Client: The target is UPF0102 protein CME01_10420, from Alphaproteobacteria.

Target sequence: MKPWQGQVNNFVGQGGEAAAGRFLQQQGYEIVETNWTCKIGEIDLIARQNRLIIFVEVKTSKTIASALQMIGQAQQRRITNAAQIWIRENAFGPSYLFRFDAILVGSDQKLQHIQGAWTA

Starting minibinder: SDEGARRLEELWRTEKDLFKFFKKALMIFFELAEGNERLQRSGKKILGDLFAAQVGDPEAAERSFRRFLELVRRAERARAAREQ

The two are predicted to dock like this:
């Protein structure tokens, strides 16, 4: 096994995240964070539109159905907990809304944005 | 020779699966760029731009692929110079 083969797998994930960020900007979002990490988790993208903050998980998969299954309850919980830390660090007022989204990138070059993919 | 560039052009025309294309393209490129971390980073960056562009921007994707081919040809020239 050649040592760069692990890098190939990481590349596909990183490419999906870049494509998702570009898509969100085209939809009018400002990208606030990419690959934000804390001790208990990480968030692929944090984006803002007016007083709406979205925390986005990006999945790349051969099919959309497969990608949806890859976002399990354990991962949802980790992202939700990490988001709470991020929110505390930024001191938002009561008019702000927060939402958890998924962006699915298929091998057929299609993208699906699932708004409100799970709730806290 | 320009074998790597020819393989990539064929791959670009024939491999429509996004993930298979990039896996194969990276394998070809890293074999050519073995031992050259700067070149490996440059290639990964251009392929990242290409990946992002293929999801919705075919003109940008074509430009990024052409930039990648130029990098591959540069790597082939450097390899040929060492082998004489």

Consultant: Every structure and binding effect we discuss is inferred by computation, not observed in an experiment.

Client: What does K23M, in the binder's second helix, do in the first round?

Consultant: Predicted binding is weaker. K23 rests against target V8, whereas the methionine variant cannot be placed on the target with confidence. Methionine might seem a natural partner for valine, so the lysine's charge may matter in a way this contact does not reveal. The starting sequence remains the working design.

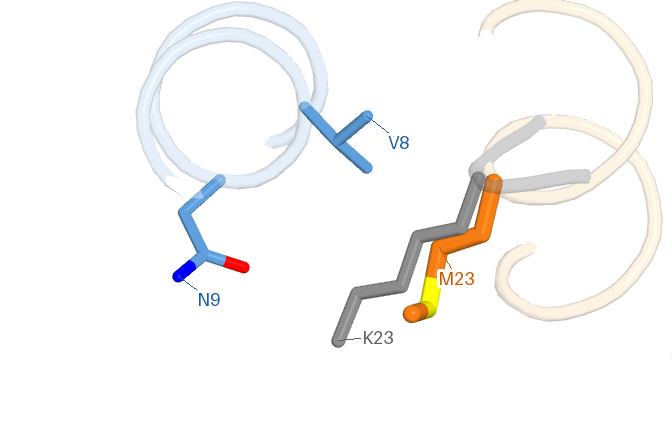
Binder replacement K23M near target V8 and N9, with the old side chain gray, the new one orange and target residues blue. Throughout, dashed lines are the polar contacts of just the one model drawn; a bond that most other predictions lack is treated as absent in the text.

Client: What about Q54S, in the binder's third helix?

Consultant: Predicted binding is much stronger, and this becomes the working design. Both glutamine and serine only graze target Q109. The gains appear elsewhere: binder K23 reaches target V12, binder M27 meets target V8, and binder K44 lies against target F11. The smaller side chain may let the helices settle more closely.

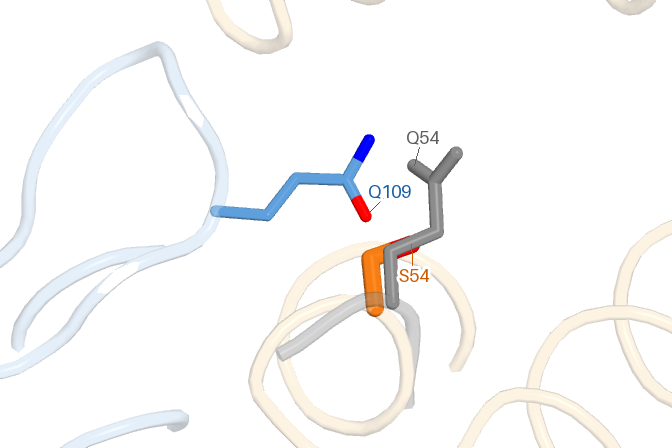
Binder replacement Q54S beside target Q109.

Client: And K44I, in the same helix?

Consultant: It makes predicted binding much weaker. K44 hydrogen-bonds to target Q7 and leans on target F11, while isoleucine hardly reaches either. The binder's second helix also loses contacts with target Q7, V8 and V12. Lysine probably suits this spot by combining a long hydrocarbon stem with a polar tip.

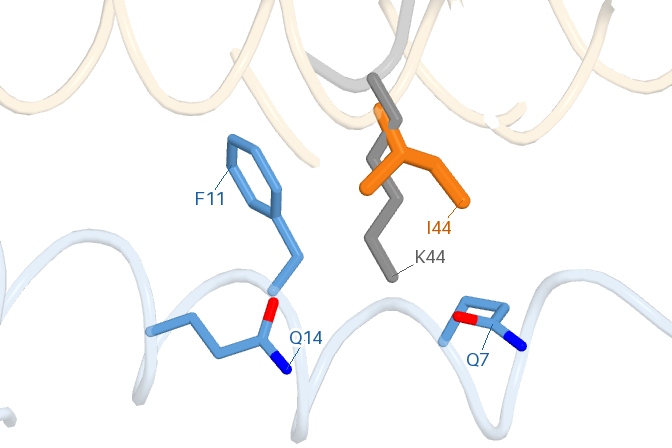
Binder replacement K44I with target Q7, F11 and Q14.

Client: How does E31D, in the second helix, fare?

Consultant: Predicted binding comes out weaker. Aspartate preserves the salt bridge to target K2 but gives up glutamate's contact with target W4. Binder M27 also parts from target V8, and binder K44 from target F11. The charge is unchanged, so glutamate's extra reach seems to count.

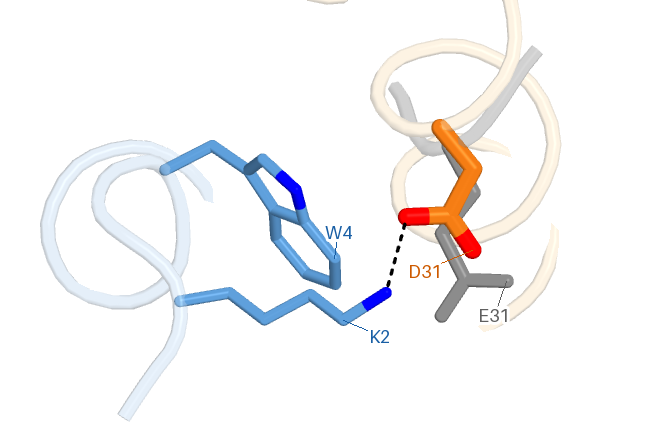
Binder replacement E31D with target K2 and W4.

Client: What happens with K23L?

Consultant: Predicted binding is far weaker. In the working design, K23 touches target V8 and V12; with leucine, no reliable complex emerges. Both nonpolar replacements here fare poorly, suggesting that nearby valines are not reason enough to remove a lysine's charged tip.

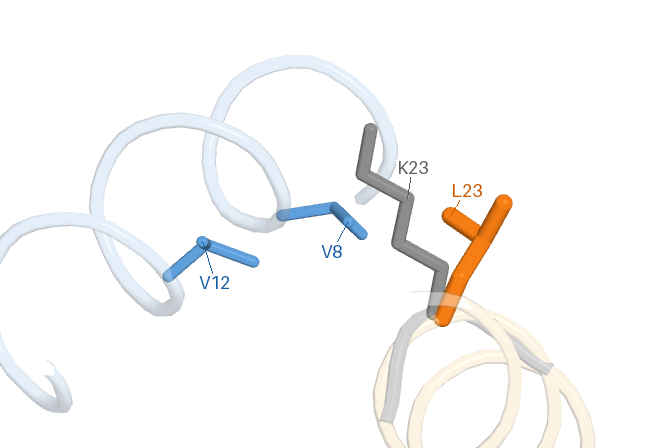
Binder replacement K23L near target V8 and V12.

Client: What does F51L do in the third helix?

Consultant: It leaves predicted binding much weaker. The binder's ring lies against target F11, V12, G15 and G16, and the leucine variant has no dependable placement. Glycines leave a helix's backbone exposed, and a broad, flat ring probably covers that surface better than leucine can.

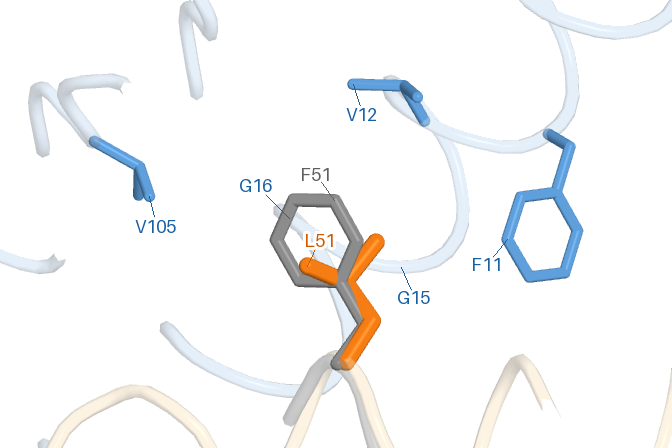
Binder replacement F51L among target F11, V12, G15, G16 and V105.

Client: And F22R, in the second helix?

Consultant: Much weaker binding is predicted. Binder F22 makes an aromatic contact with target F11, but with arginine the bound arrangement becomes uncertain. The likely cost is putting a charge into a nonpolar cluster while removing a ring that fits it.

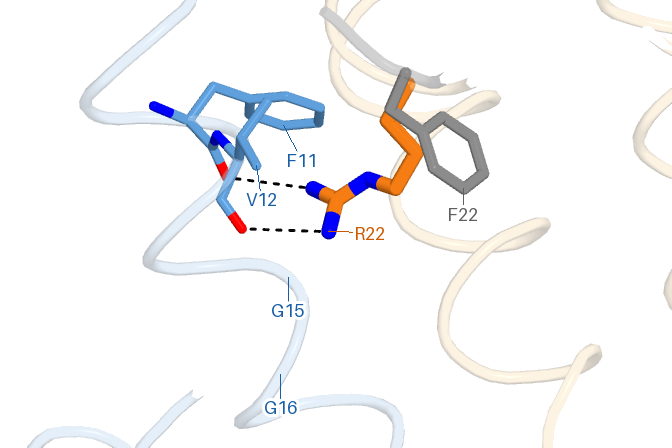
Binder replacement F22R with target F11, V12, G15 and G16.

Client: How about L26I, one turn along?

Consultant: Predicted binding is much weaker. Isoleucine touches target V8 and F11 just as leucine does. However, binder K23 and M27 lose target V12 and V8 respectively, and binder K44 loses its hydrogen bond to target Q7. Branching closer to the backbone may shift the surrounding fit.

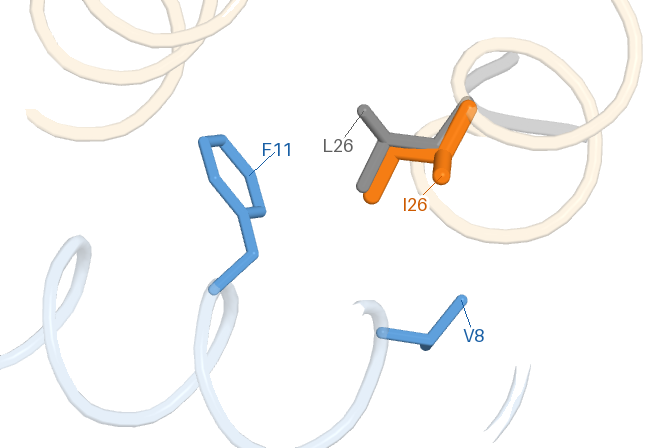
Binder replacement L26I beside target V8 and F11.

Client: What comes of F51I?

Consultant: This round gives far weaker predicted binding. Phenylalanine's contacts with target F11, V12, G15 and G16 give way to a complex too uncertain to interpret. As with leucine, being hydrophobic appears insufficient without the ring's shape.

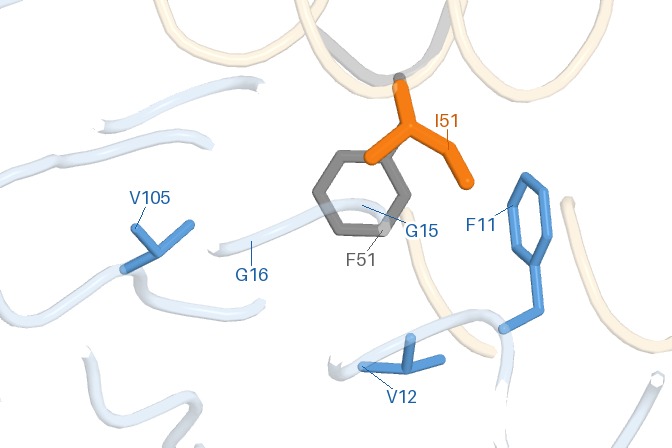
The F51I variant overlaid on the earlier design's pose, with target F11, V12, G15, G16 and V105.

Client: And F19K, near the start of the second helix?

Consultant: Predicted binding becomes much weaker. Binder F19 nestles among target V12, T60, S61, G106 and S107, where helix, strands and loop meet. The lysine variant finds no convincing position, plausibly because a thin, charged chain fills that recess poorly.

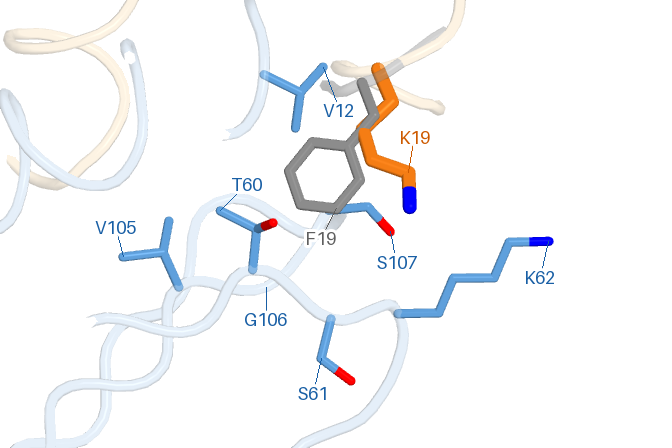
The F19K variant overlaid on the earlier design's pose, with target V12, T60, S61, K62, V105, G106 and S107.

Client: What does W12Y do in the binder's first helix?

Consultant: Predicted binding is stronger, so W12Y joins Q54S in the working design. Neither tryptophan nor tyrosine touches the target consistently, although binder D57, in a loop, now meets target R22. The effect may be indirect; the contacts do not explain how it arises.

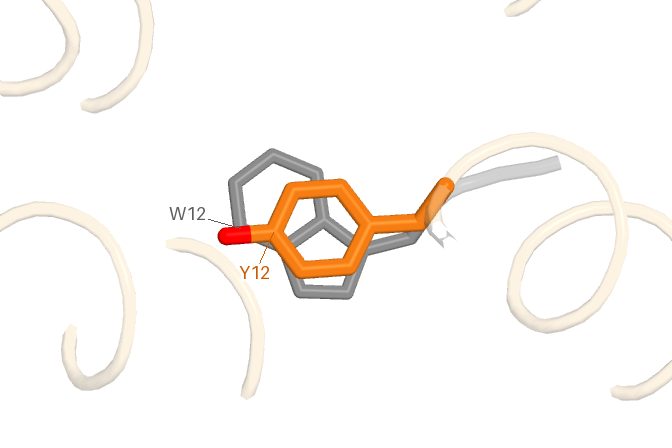
Binder replacement W12Y, with no target residue close enough to draw.

Client: How does L26E turn out?

Consultant: Predicted binding is far weaker. Binder L26 sits against target V8 and F11, and glutamate leaves no trustworthy bound model. Those nonpolar partners offer nothing to offset a charge. Together with L26I, this suggests that both shape and hydrophobicity matter here.

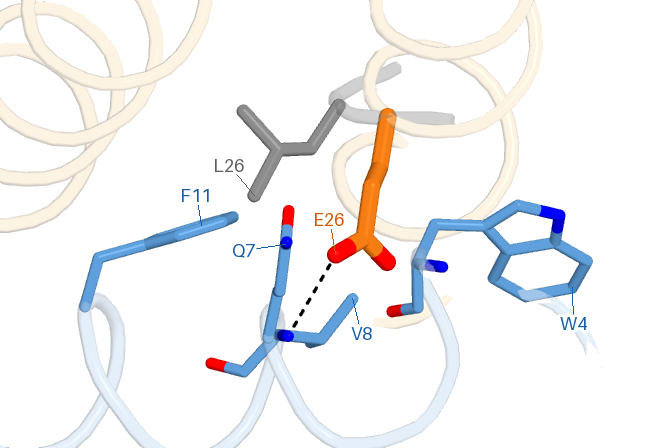
Binder replacement L26E with target W4, Q7, V8 and F11.

Client: What about S54D?

Consultant: It gives much weaker predicted binding. Serine only brushes target Q109, yet the aspartate variant cannot be positioned reliably. So faint a contact explains little, though serine's advantage over both glutamine and aspartate may reflect a preference for something small and uncharged.

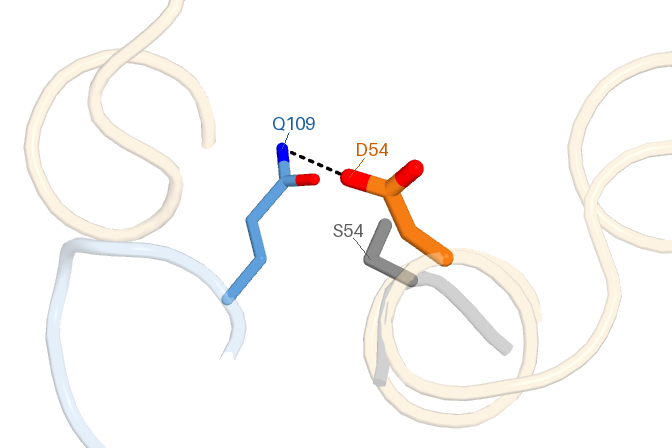
Binder replacement S54D beside target Q109.

Client: And F51H?

Consultant: Predicted binding is much weaker. Where phenylalanine covers target F11, V12, G15 and G16, histidine yields no credible arrangement. It offers a flat ring, but one that is probably too small or too polar for this patch.

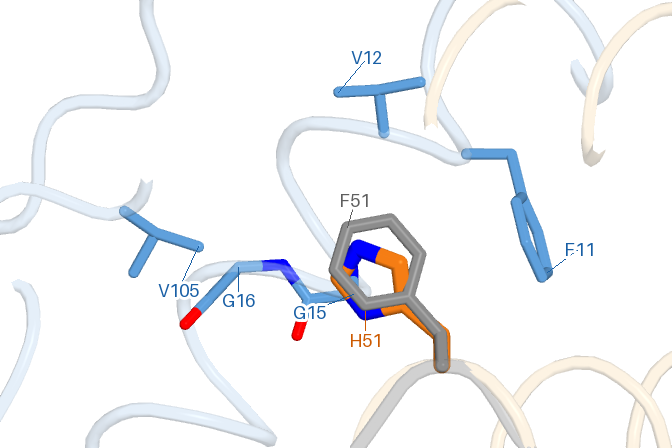
The F51H variant overlaid on the earlier design's pose, with target F11, V12, G15, G16 and V105.

Client: What does F51L do now that the binder carries Y12?

Consultant: Again, predicted binding is far weaker. F51 has the same target partners as before, and the leucine variant still lacks a dependable placement. The change in the first helix apparently does nothing to relax this requirement.

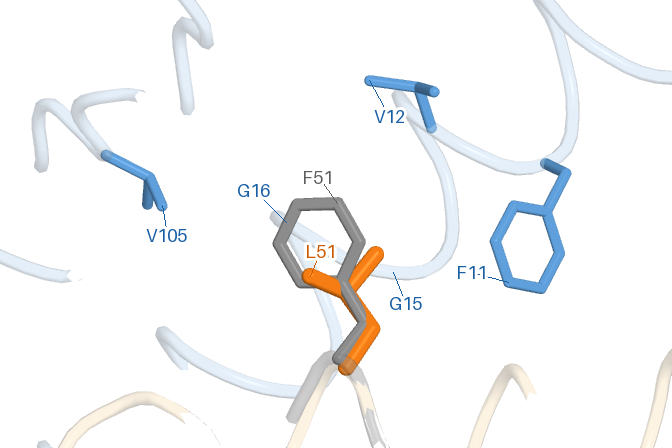
Binder replacement F51L with target F11, V12, G15, G16 and V105.

Client: How about L18P, where the second helix begins?

Consultant: Much weaker binding is predicted. Binder L18 touches target S107 and Q109 and forms a backbone-to-backbone hydrogen bond with S107. With proline, the complex is uncertain. Proline has no amide hydrogen and restricts the backbone, either of which could disrupt that pairing.

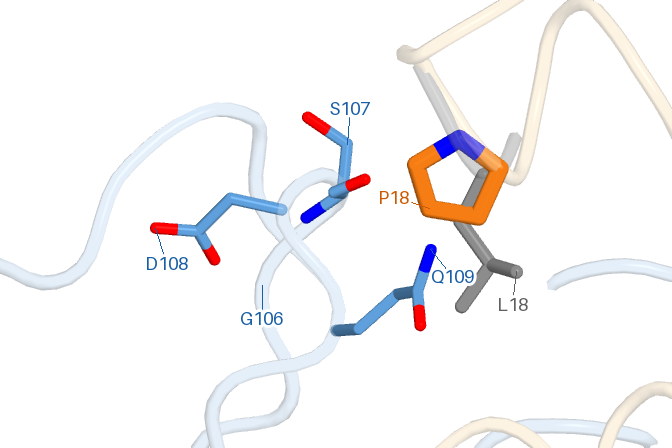
The L18P variant overlaid on the earlier design's pose, with target G106, S107, D108 and Q109.

Client: What happens with F51A?

Consultant: Predicted binding ends up far weaker. The ring spanning target F11, V12, G15 and G16 is gone, and no reliable bound structure remains. Alanine's methyl group presumably leaves the glycine patch uncovered.

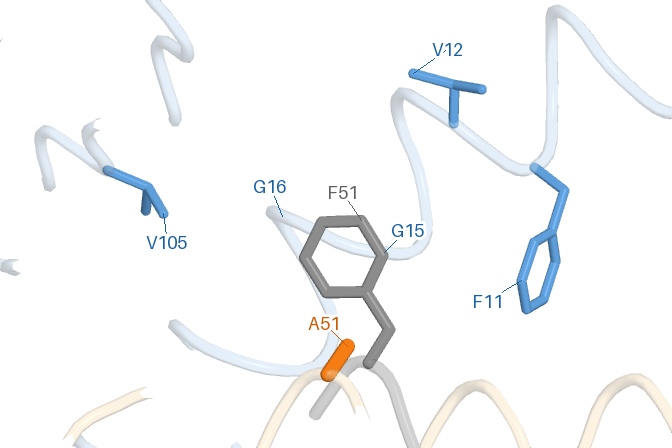
Binder replacement F51A among target F11, V12, G15, G16 and V105.

Client: And G48L, in the third helix?

Consultant: Predicted binding is stronger, and the working design takes on L48. Glycine scarcely reaches target F11, whereas leucine lies against both F11 and Q14, probably filling unused space. Binder K44 gains a hydrogen bond to target Q14, and binder A52 meets target R22. In exchange, binder K23 loses target V8 and binder F51 loses target F11.

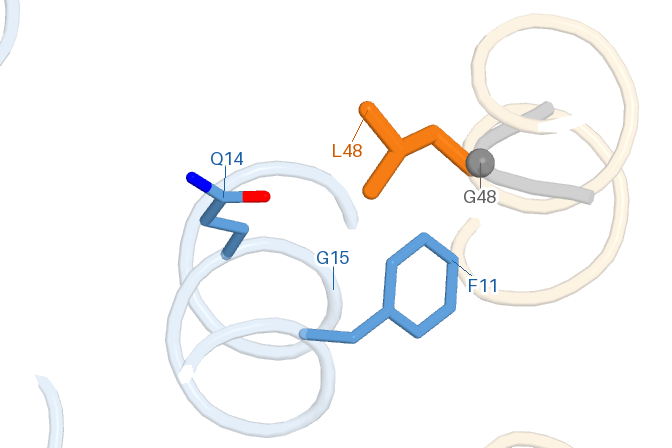
Binder replacement G48L with target F11, Q14 and G15.

Client: With L48 in the binder, how does F51L fare?

Consultant: Predicted binding is much weaker, so F51 stays. Phenylalanine here covers target G15 and G16, while leucine reaches only G15. Binder F19 gains target V105 and binder K23 regains target V8, but these do not compensate. This supports the idea that the ring's breadth matters.

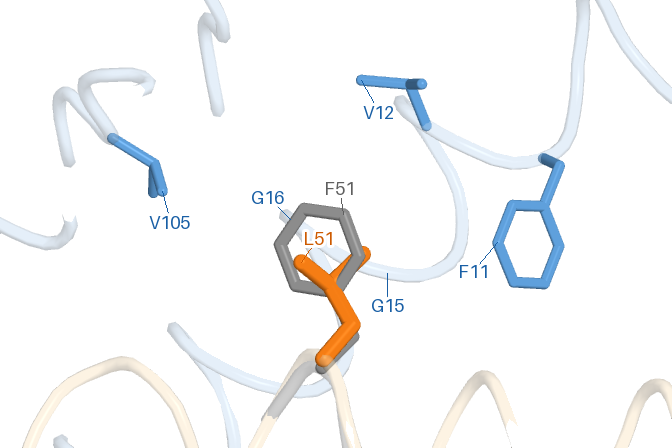
Binder replacement F51L near target F11, V12, G15, G16 and V105.

Client: Which design is best overall?

Consultant: The one carrying W12Y/G48L/Q54S. Its predicted binding is much stronger than that of the starting design, and its interface is modelled with confidence.

Final sequence: SDEGARRLEELYRTEKDLFKFFKKALMIFFELAEGNERLQRSGKKILLDLFAASVGDPEAAERSFRRFLELVRRAERARAAREQ

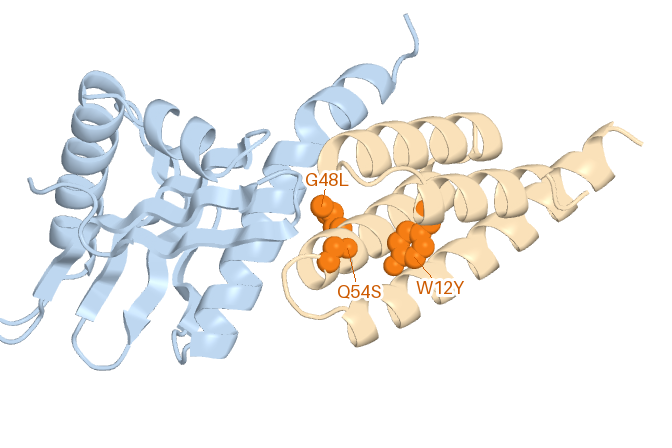
The whole final complex, with the target pale blue, the binder pale orange and the side chains from W12Y/G48L/Q54S as orange spheres.

Client: What does this target want from a binder?

Consultant: The predictions favor a closely fitted nonpolar surface along the target helix that bears V8, F11, G15 and G16. On the binder, that means phenylalanine at 51 over the glycines, with phenylalanine at 22 and leucines at 26 and 48 around target F11. Binder F19 fills the neighboring recess, and binder L18 pairs its backbone with target S107.

Around that core, they favor long, charged binder side chains: K44 for hydrogen bonds to target Q7 and Q14, K23 against target V12, and E31 reaching target W4. Serine at binder position 54 and tyrosine at 12 are also preferred, despite little or no direct contact.

They argue against charges at binder positions 19, 22 and 26, aspartate at 54, proline at 18, nonpolar replacements for the lysines at 23 and 44, and smaller side chains at 51. Even conservative replacements such as L26I and E31D make predicted binding weaker, so length and branching deserve as much attention as chemical class.